Tuning a nanobody against a DUF2750 protein

Our target is a DUF2750 domain-containing protein from Saccharospirillaceae, possibly just one domain of the full protein.

Here is its sequence: MTNPMTADEQQAIVQLSAEERFEYFLEQAVATGCVWTLRGDDGGVLMSAEGKECMPVWPSEAFAATWAVDDWADCAPFMIDLDAWMQRWLPGMQTDGLSVVVFPDDAEEGLVLRPKELKKAMQETQQG

And here is our starting nanobody: QVQLQESGGGLVQAGGSLRLSCAASGRTIFNNLMGWFRQAPGKEREFVAAVEKIDGSTYYADSVKGRFTISRDNAKNTVFLQMNSLKPEDTAVYYCAGVDGYEDSVSESAFFYWGKGTQVTVSS

Predicted complex (target, then binder):
């Protein structure tokens, strides 16, 4: 059994640069075999970033859960298995013209990638 | 908010045909798989048919295969169920349902959005 991550540990990771949070996300998603997003009563959450409609993703349930406040208070973390993410979600999102915002910070900033770009980065992470 | 509205239900004689429609409105980007379930009185709701938005793949319950055809108009985000050679056993409330995201499982738990249902009654 692992101990829960402390608030100080969570904050340290959130304070990383967008690129560092992106690398952390890649490592955690491959290591845990899943990605996390938010889902509310109206379905999965989408946010605007860089003028694009984006699905936000986080490296863990705990990080996603911190976003279930204010406008998203009715949302909960939603897990997507890594195989499903790679084989269906990313290709489907590409076809639908969606992007992904990876591990957005308190200012709702994070790297925005096209699904094909993110899939490539995740495949490279899987290869080591 | 996604809303699903069924139409086309009614009373029909055995051997007849009906065409059900389901129009999705609101945010529909994530509704890759849409389809139909049905529930007869005193029975559990069961899968009937589904169709994918992205590649058009179709899925049918064994009990309706060859008699029912599902199709989709992606521009109107509308799904149709053509029901031919109807039997009294097909009598049920038919529910339109859709997934949130890019699921390809036809288990009931994969479907997130649900219509209110339309009654289909097949008399002998």
């Amino acid at each position: 059994m692992t101990n829960p991550m402390t608030a100080d540990e969570q904050q340290a990771i959130v304070q990383l640069s967008a690129e560092e949070r992106f690398e952390y996300f890649l490592e955690q998603a491959v290591a845990t075999g899943c990605v996390w997003t938010l889902r509310g009563d109206d379905g999965g959450v989408l946010m605007s970033a860089e003028g694009k409609e984006c699905m936000p993703v986080w490296p863990s349930e705990a990080f996603a859960a911190t976003w279930a406040v204010d406008d998203w208070a009715d949302c909960a973390p939603f897990m997507i298995d890594l195989d499903a993410w790679m084989q269906r979600w990313l290709p489907g999102m590409q076809t639908d013209g969606l992007s992904v915002v990876v591990f957005p910070d308190d200012a709702e900033e994070g790297l925005v990638l096209r699904p094909k770009e993110l899939k490539k980065a995740m495949q490279e992470t899987q290869q080591g | 908010q996604v809303q699903l509205q069924e139409s086309g239900g009614g009373l029909v004689q055995a051997g007849g045909s009906l065409r059900l429609s389901c129009a999705a409105s609101g945010r529909t980007i994530f509704n890759n798989l849409m389809g139909w379930f049905r529930q007869a009185p005193g029975k559990e709701r069961e899968f009937v048919a589904a169709v994918e938005k992205i590649d058009g793949s179709t899925y049918y319950a064994d009990s309706v295969k060859g008699r029912f055809t599902i199709s989709r108009d992606n521009a109107k985000n509308t799904v149709f169920l053509q029901m031919n050679s109807l039997k009294p056993e097909d009598t049920a409330v038919y529910y339109c349902a859709g997934v949130d995201g890019y699921e390809d499982s036809v288990s009931e738990s994969a479907f997130f959005y649900w219509g209110k249902g339309t009654q289909v009654t097949v008399s002998s």

The target's site has two sides. One runs from Arg39 through an acidic, glycine-rich loop to Leu46, with Met55 on a nearby strand. The other is helical, from Arg88 to Asp96, with Leu98 just beyond. Numbering is sequential along each chain, rather than by an antibody scheme.

Every structure and binding change here is computed by a model, and none is measured. Each mutant is built on, and compared with, the best design so far, which we call the template.

For the R27S/F30W mutant, the interface is predicted to bind worse. In the binder's CDR1, Arg27 hydrogen-bonds to the backbone of target Asp42 and Gly44, while the short serine makes no steady contact. Trp30 keeps phenylalanine's packing against target Gly44, Leu46 and Met55, but trades Leu98 for Trp89. Either mutation could be responsible.

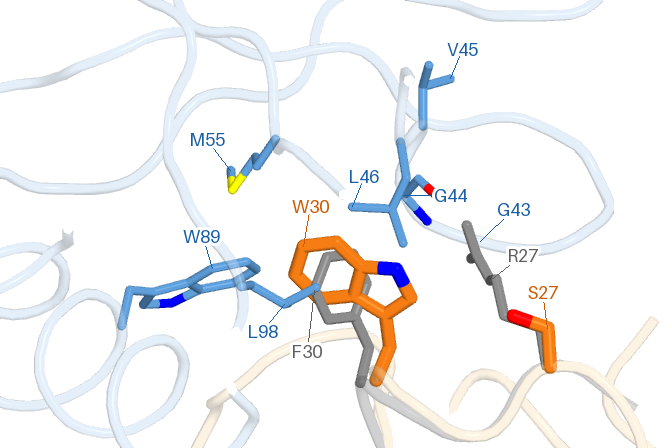
R27S/F30W near target Gly44, Leu46, Met55 and Trp89, with old side chains gray, new ones orange and target residues blue. Only one of the repeated predictions is pictured each time, with dashes for its possible hydrogen bonds; the text goes by what most predictions agree on, which may be fewer bonds.

Owing to R27K/Y102H, the modelled complex weakens sharply, and cannot be placed reliably. In the template, CDR3's Tyr102 lies against target Arg88, Trp89, Gly92, Met93 and Asp96, hydrogen-bonding to Asp96 and, through backbone, to Arg88. Histidine is smaller and more polar, and lysine lacks arginine's forked hydrogen-bonding tip, so both sides of the site may suffer.

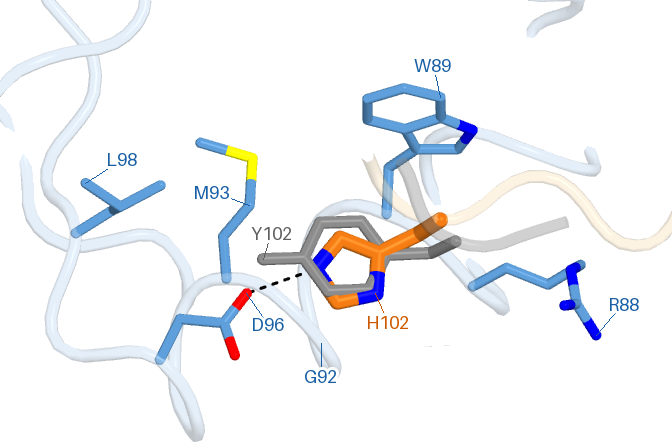
Y102H beside target Arg88, Trp89, Met93 and Asp96.

Seemingly, the S107E mutant's predicted affinity is higher than the template's. Neither serine nor glutamate at this CDR3 position holds a steady contact with the target, so contacts don't explain the gain. We carry S107E forward.

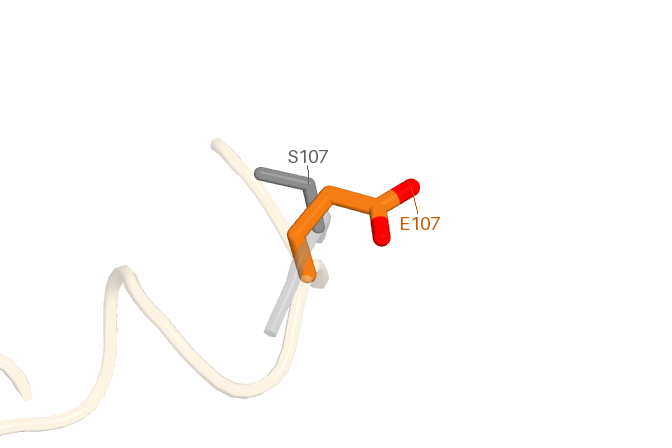
S107E, with no target residue near enough to draw.

If F112W/Y113K is introduced, the predicted verdict is severe impairment. In CDR3, Phe112 rests against target Arg39, Asp41 and Gly43, whereas the bulkier tryptophan meets only Asp42. Lys113 forms a salt bridge to Asp42, replacing tyrosine's packing and hydrogen bond there, and binder Gln1 gains a backbone hydrogen bond to the same residue. Apparently these new bonds cannot replace the original aromatic fit.

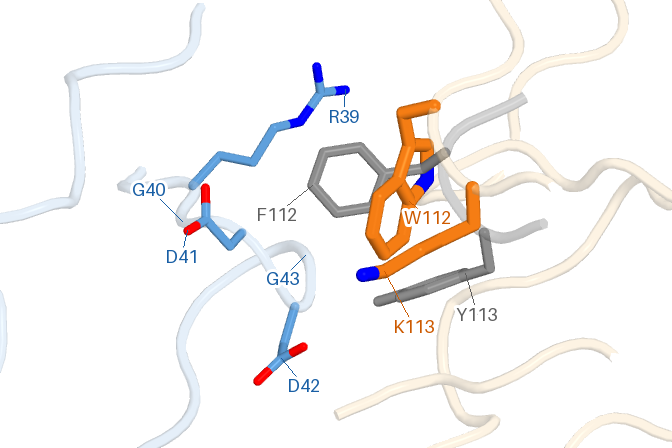
F112W/Y113K along the target stretch from Arg39 to Gly43.

What R27Y/Y102W/D104N does to predicted binding is reduce it greatly. Tyr27 loses arginine's bond to the target Gly44 backbone. Trp102 still covers much of the helix but gives up Asp96. Asn104, in CDR3, hydrogen-bonds to target Arg88, though without aspartate's complementary charge. Binder Ile54 also comes away from target Gly92 and Thr95. The blame cannot be assigned to one mutation.

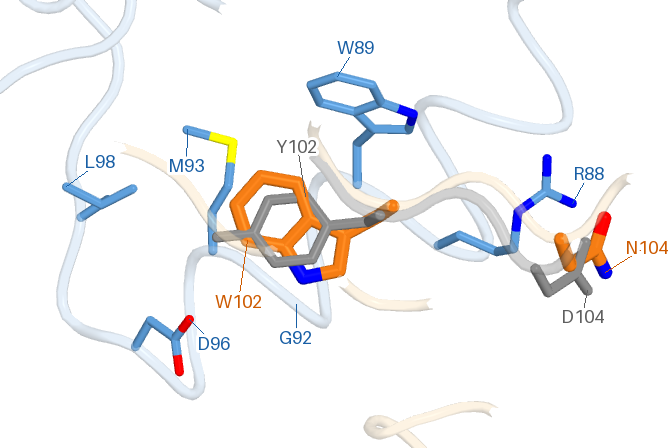
Y102W/D104N beside target Arg88, Trp89, Gly92 and Asp96.

For the E103T mutant, the interface is expected to bind about the same. This CDR3 glutamate only grazes target Phe78 and Arg88, and threonine only grazes Arg88. Such a marginal position probably has little to lose. The template stays.

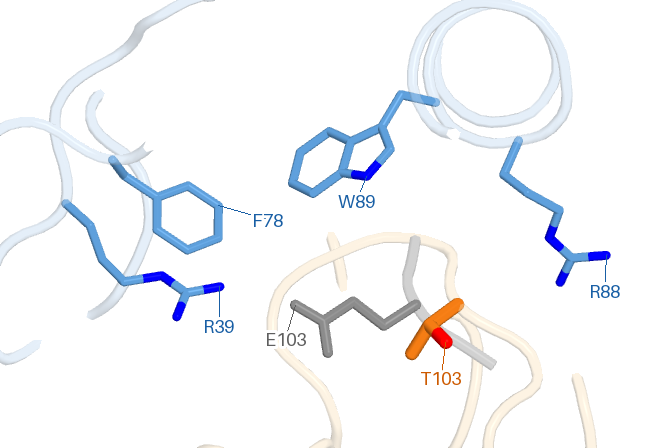
E103T near target Phe78, Arg88 and Trp89.

Owing to F30L, the modelled complex weakens. The template's Phe30 sits on a largely hydrophobic patch of target Gly44, Leu46, Met55, Trp89 and Leu98. In this mutant, the smaller leucine has no lasting contact, and that lost packing plausibly accounts for the drop.

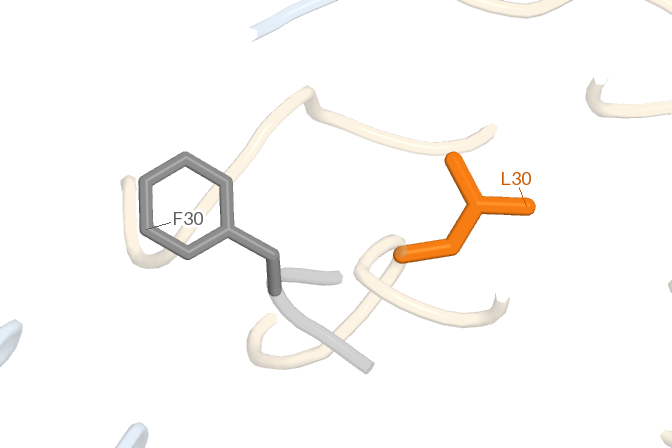
F30L, with the old binder laid onto the new pose and no target residue near enough to draw.

Seemingly, the Y113R mutant's computed affinity is lower than the template's. Arginine keeps the hydrogen bond to the backbone of target Asp42, but loses tyrosine's packing and forms no salt bridge. As with lysine earlier, a flat ring may suit this spot better than a positive charge, despite the acidic neighbor.

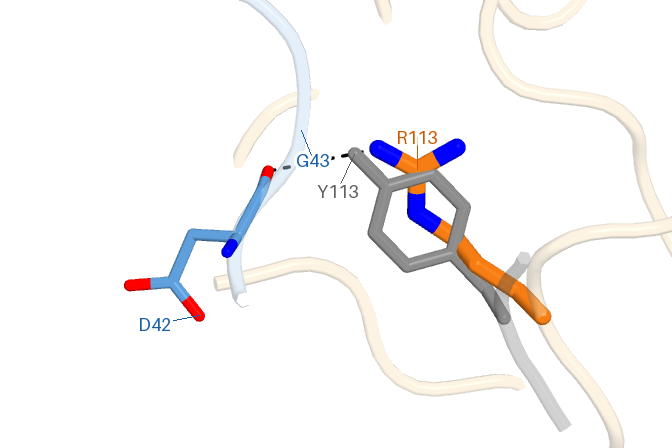
Y113R beside target Asp42 and Gly43.

If F30L/N31L is introduced, the predicted verdict is improvement. Leu30 now touches target Gly44 and Leu46, still less of the patch than phenylalanine covers. Neither asparagine nor leucine at binder position 31 makes steady contact. Since F30L alone does worse on this same template, N31L makes the difference, perhaps by reshaping CDR1. We haven't seen N31L alone, and the pair enters the template together.

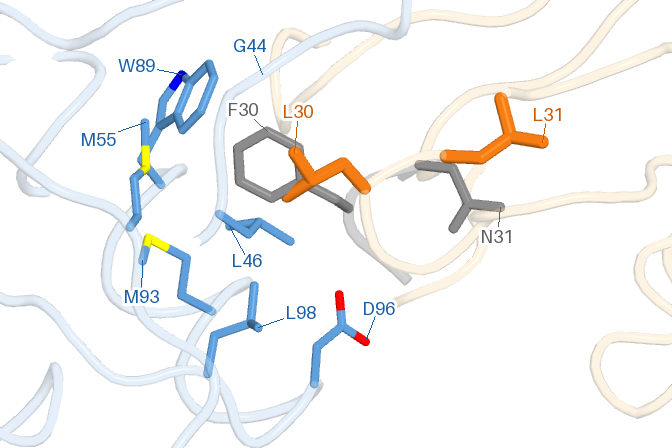
F30L/N31L near target Gly44, Leu46, Met55 and Leu98.

What E52L/Y102F/D104S does to predicted binding is reduce it drastically, leaving no trustworthy pose. In the template, CDR2's Glu52 and CDR3's Asp104 both form salt bridges with target Arg88. The mutant removes both charges, along with the tyrosine hydroxyl suited to bonding with target Asp96. Losing so much polar pairing at the helix is a likely cause.

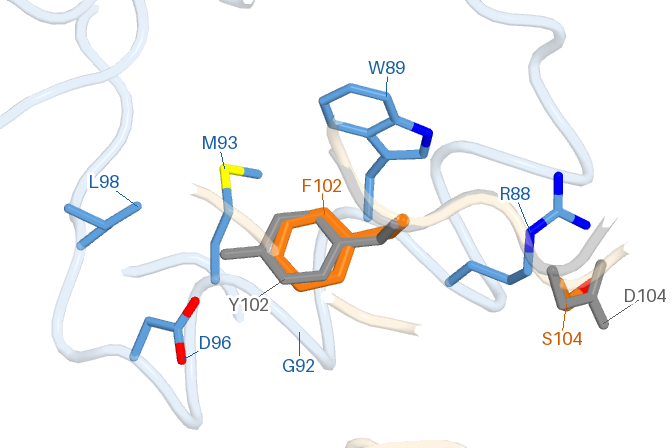
Y102F/D104S beside target Arg88, Trp89 and Asp96.

For the D55G/E103T/V106T mutant, the interface is predicted to bind better. Binder positions 55, in CDR2, and 106, in CDR3, have no steady target contact before or after, and Thr103 merely brushes target Arg88 and Trp89. E103T alone made little difference on an earlier template, which hints at the other mutations or the combination, but contacts offer no explanation. All three are carried forward.

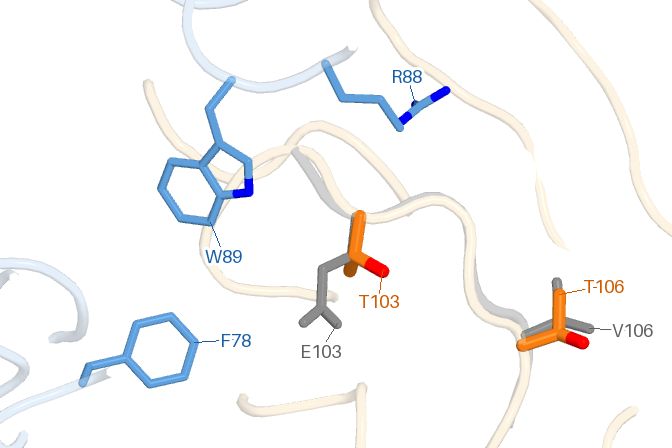
E103T/V106T near target Phe78, Arg88 and Trp89.

Owing to L30Y/I54S/Y102F, the modelled complex weakens greatly and has no dependable pose. In the template, Leu30 meets target Gly44 and Met55, and CDR2's Ile54 leans on target Gly92 and Thr95. Tyrosine may crowd the first spot, serine offers little hydrophobic surface at the second, and Phe102 again lacks the hydroxyl. We cannot separate these effects.

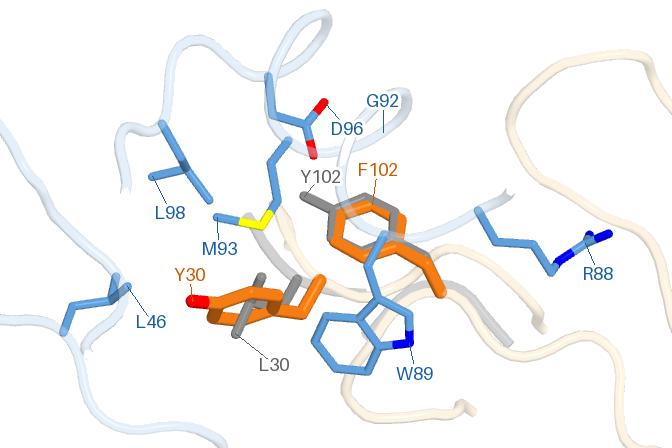
L30Y/Y102F near target Leu46, Trp89, Asp96 and Leu98.

Seemingly, the D100L/Y102P mutant's predicted affinity is far below the template's, with its placement uncertain. CDR3's Asp100 normally forms a salt bridge and a backbone hydrogen bond with target Arg39, packs against Gly43 and bonds to the Gly44 backbone. Leucine's side chain can supply none of that polar chemistry, while proline removes the aromatic ring at 102 and may distort the loop.

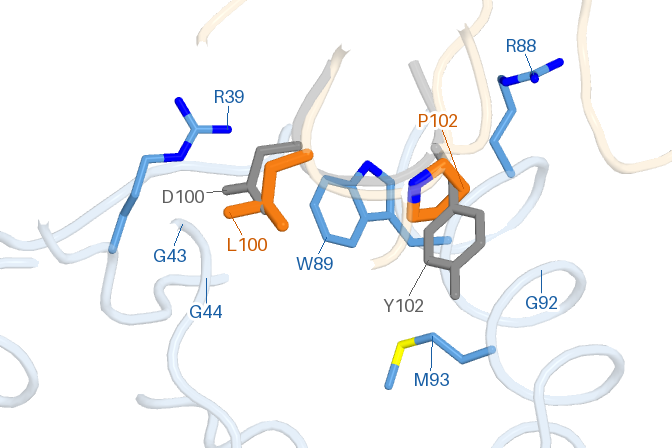
D100L/Y102P laid onto the earlier design's pose, near target Arg39, Gly44, Arg88 and Trp89.

If L30A/Y102L/Y113F is introduced, the predicted verdict is heavy impairment, with no convincing docked arrangement. Alanine shortens the side chain facing target Gly44 and Met55, leucine replaces the ring on the helix, and phenylalanine drops the hydroxyl near target Asp42. Staying hydrophobic is apparently insufficient when shape and hydrogen bonding change together.

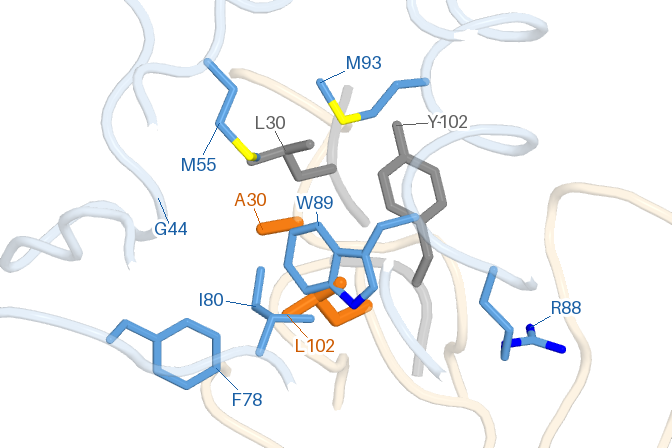
L30A/Y102L laid onto the earlier design's pose, near target Gly44, Met55, Trp89 and Met93.

What G101F/Y102Q does to predicted binding is reduce it steeply, and the model finds no reliable pose. CDR3's Gly101 only skims target Trp89, but a ring there could crowd the interface or restrict the backbone. Glutamine can hydrogen-bond, yet lacks tyrosine's broad face for packing on the helix.

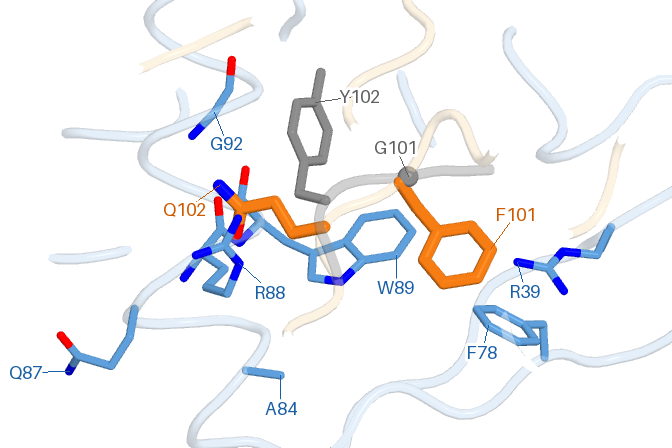
G101F/Y102Q laid onto the earlier design's pose, near target Arg39, Phe78, Arg88 and Trp89.

Our best design therefore carries F30L/N31L/D55G/E103T/V106T/S107E. It is predicted to bind far better than the start, with a confidently modelled interface.

Its sequence is: QVQLQESGGGLVQAGGSLRLSCAASGRTILLNLMGWFRQAPGKEREFVAAVEKIGGSTYYADSVKGRFTISRDNAKNTVFLQMNSLKPEDTAVYYCAGVDGYTDSTEESAFFYWGKGTQVTVSS

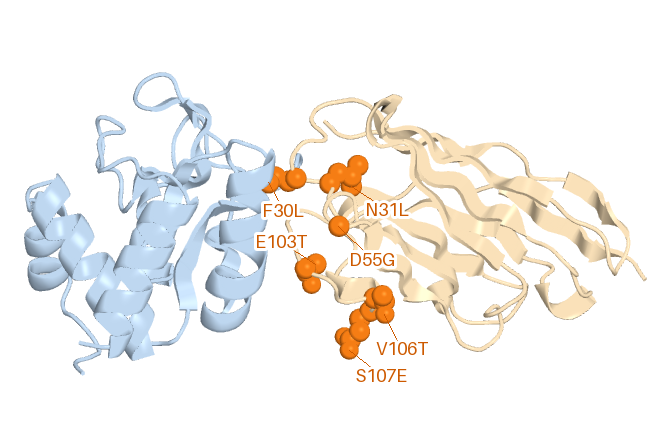
The final complex, with the target pale blue, the binder pale orange and side chains that differ from the start as orange spheres.

So what does this target want? At its helix, the predictions favor binder Tyr102, offering both a ring and a hydroxyl. Every mutant replacing it fares far worse, although each also carries other mutations. Around it, the favored design pairs acidic Glu52 and Asp104 with target Arg88, basic Lys53 with target Asp96, and hydrophobic Ile54 with target Gly92 and Thr95.

On the loop side, the predictions favor an acid at binder position 100 for target Arg39, arginine at 27 for the exposed backbone, and the rings of Phe112 and Tyr113. Hydrophobic Ile29 and Leu30 cover the patch around target Leu98 and Met55, with Leu30 favored only alongside Leu31.

They argue against stripping those charges and hydrogen bonds, or putting a positive charge at 113 just because the target is acidic there. The predicted gains come mostly from mutations at loop positions with little or no target contact, while the central contacts stay in place.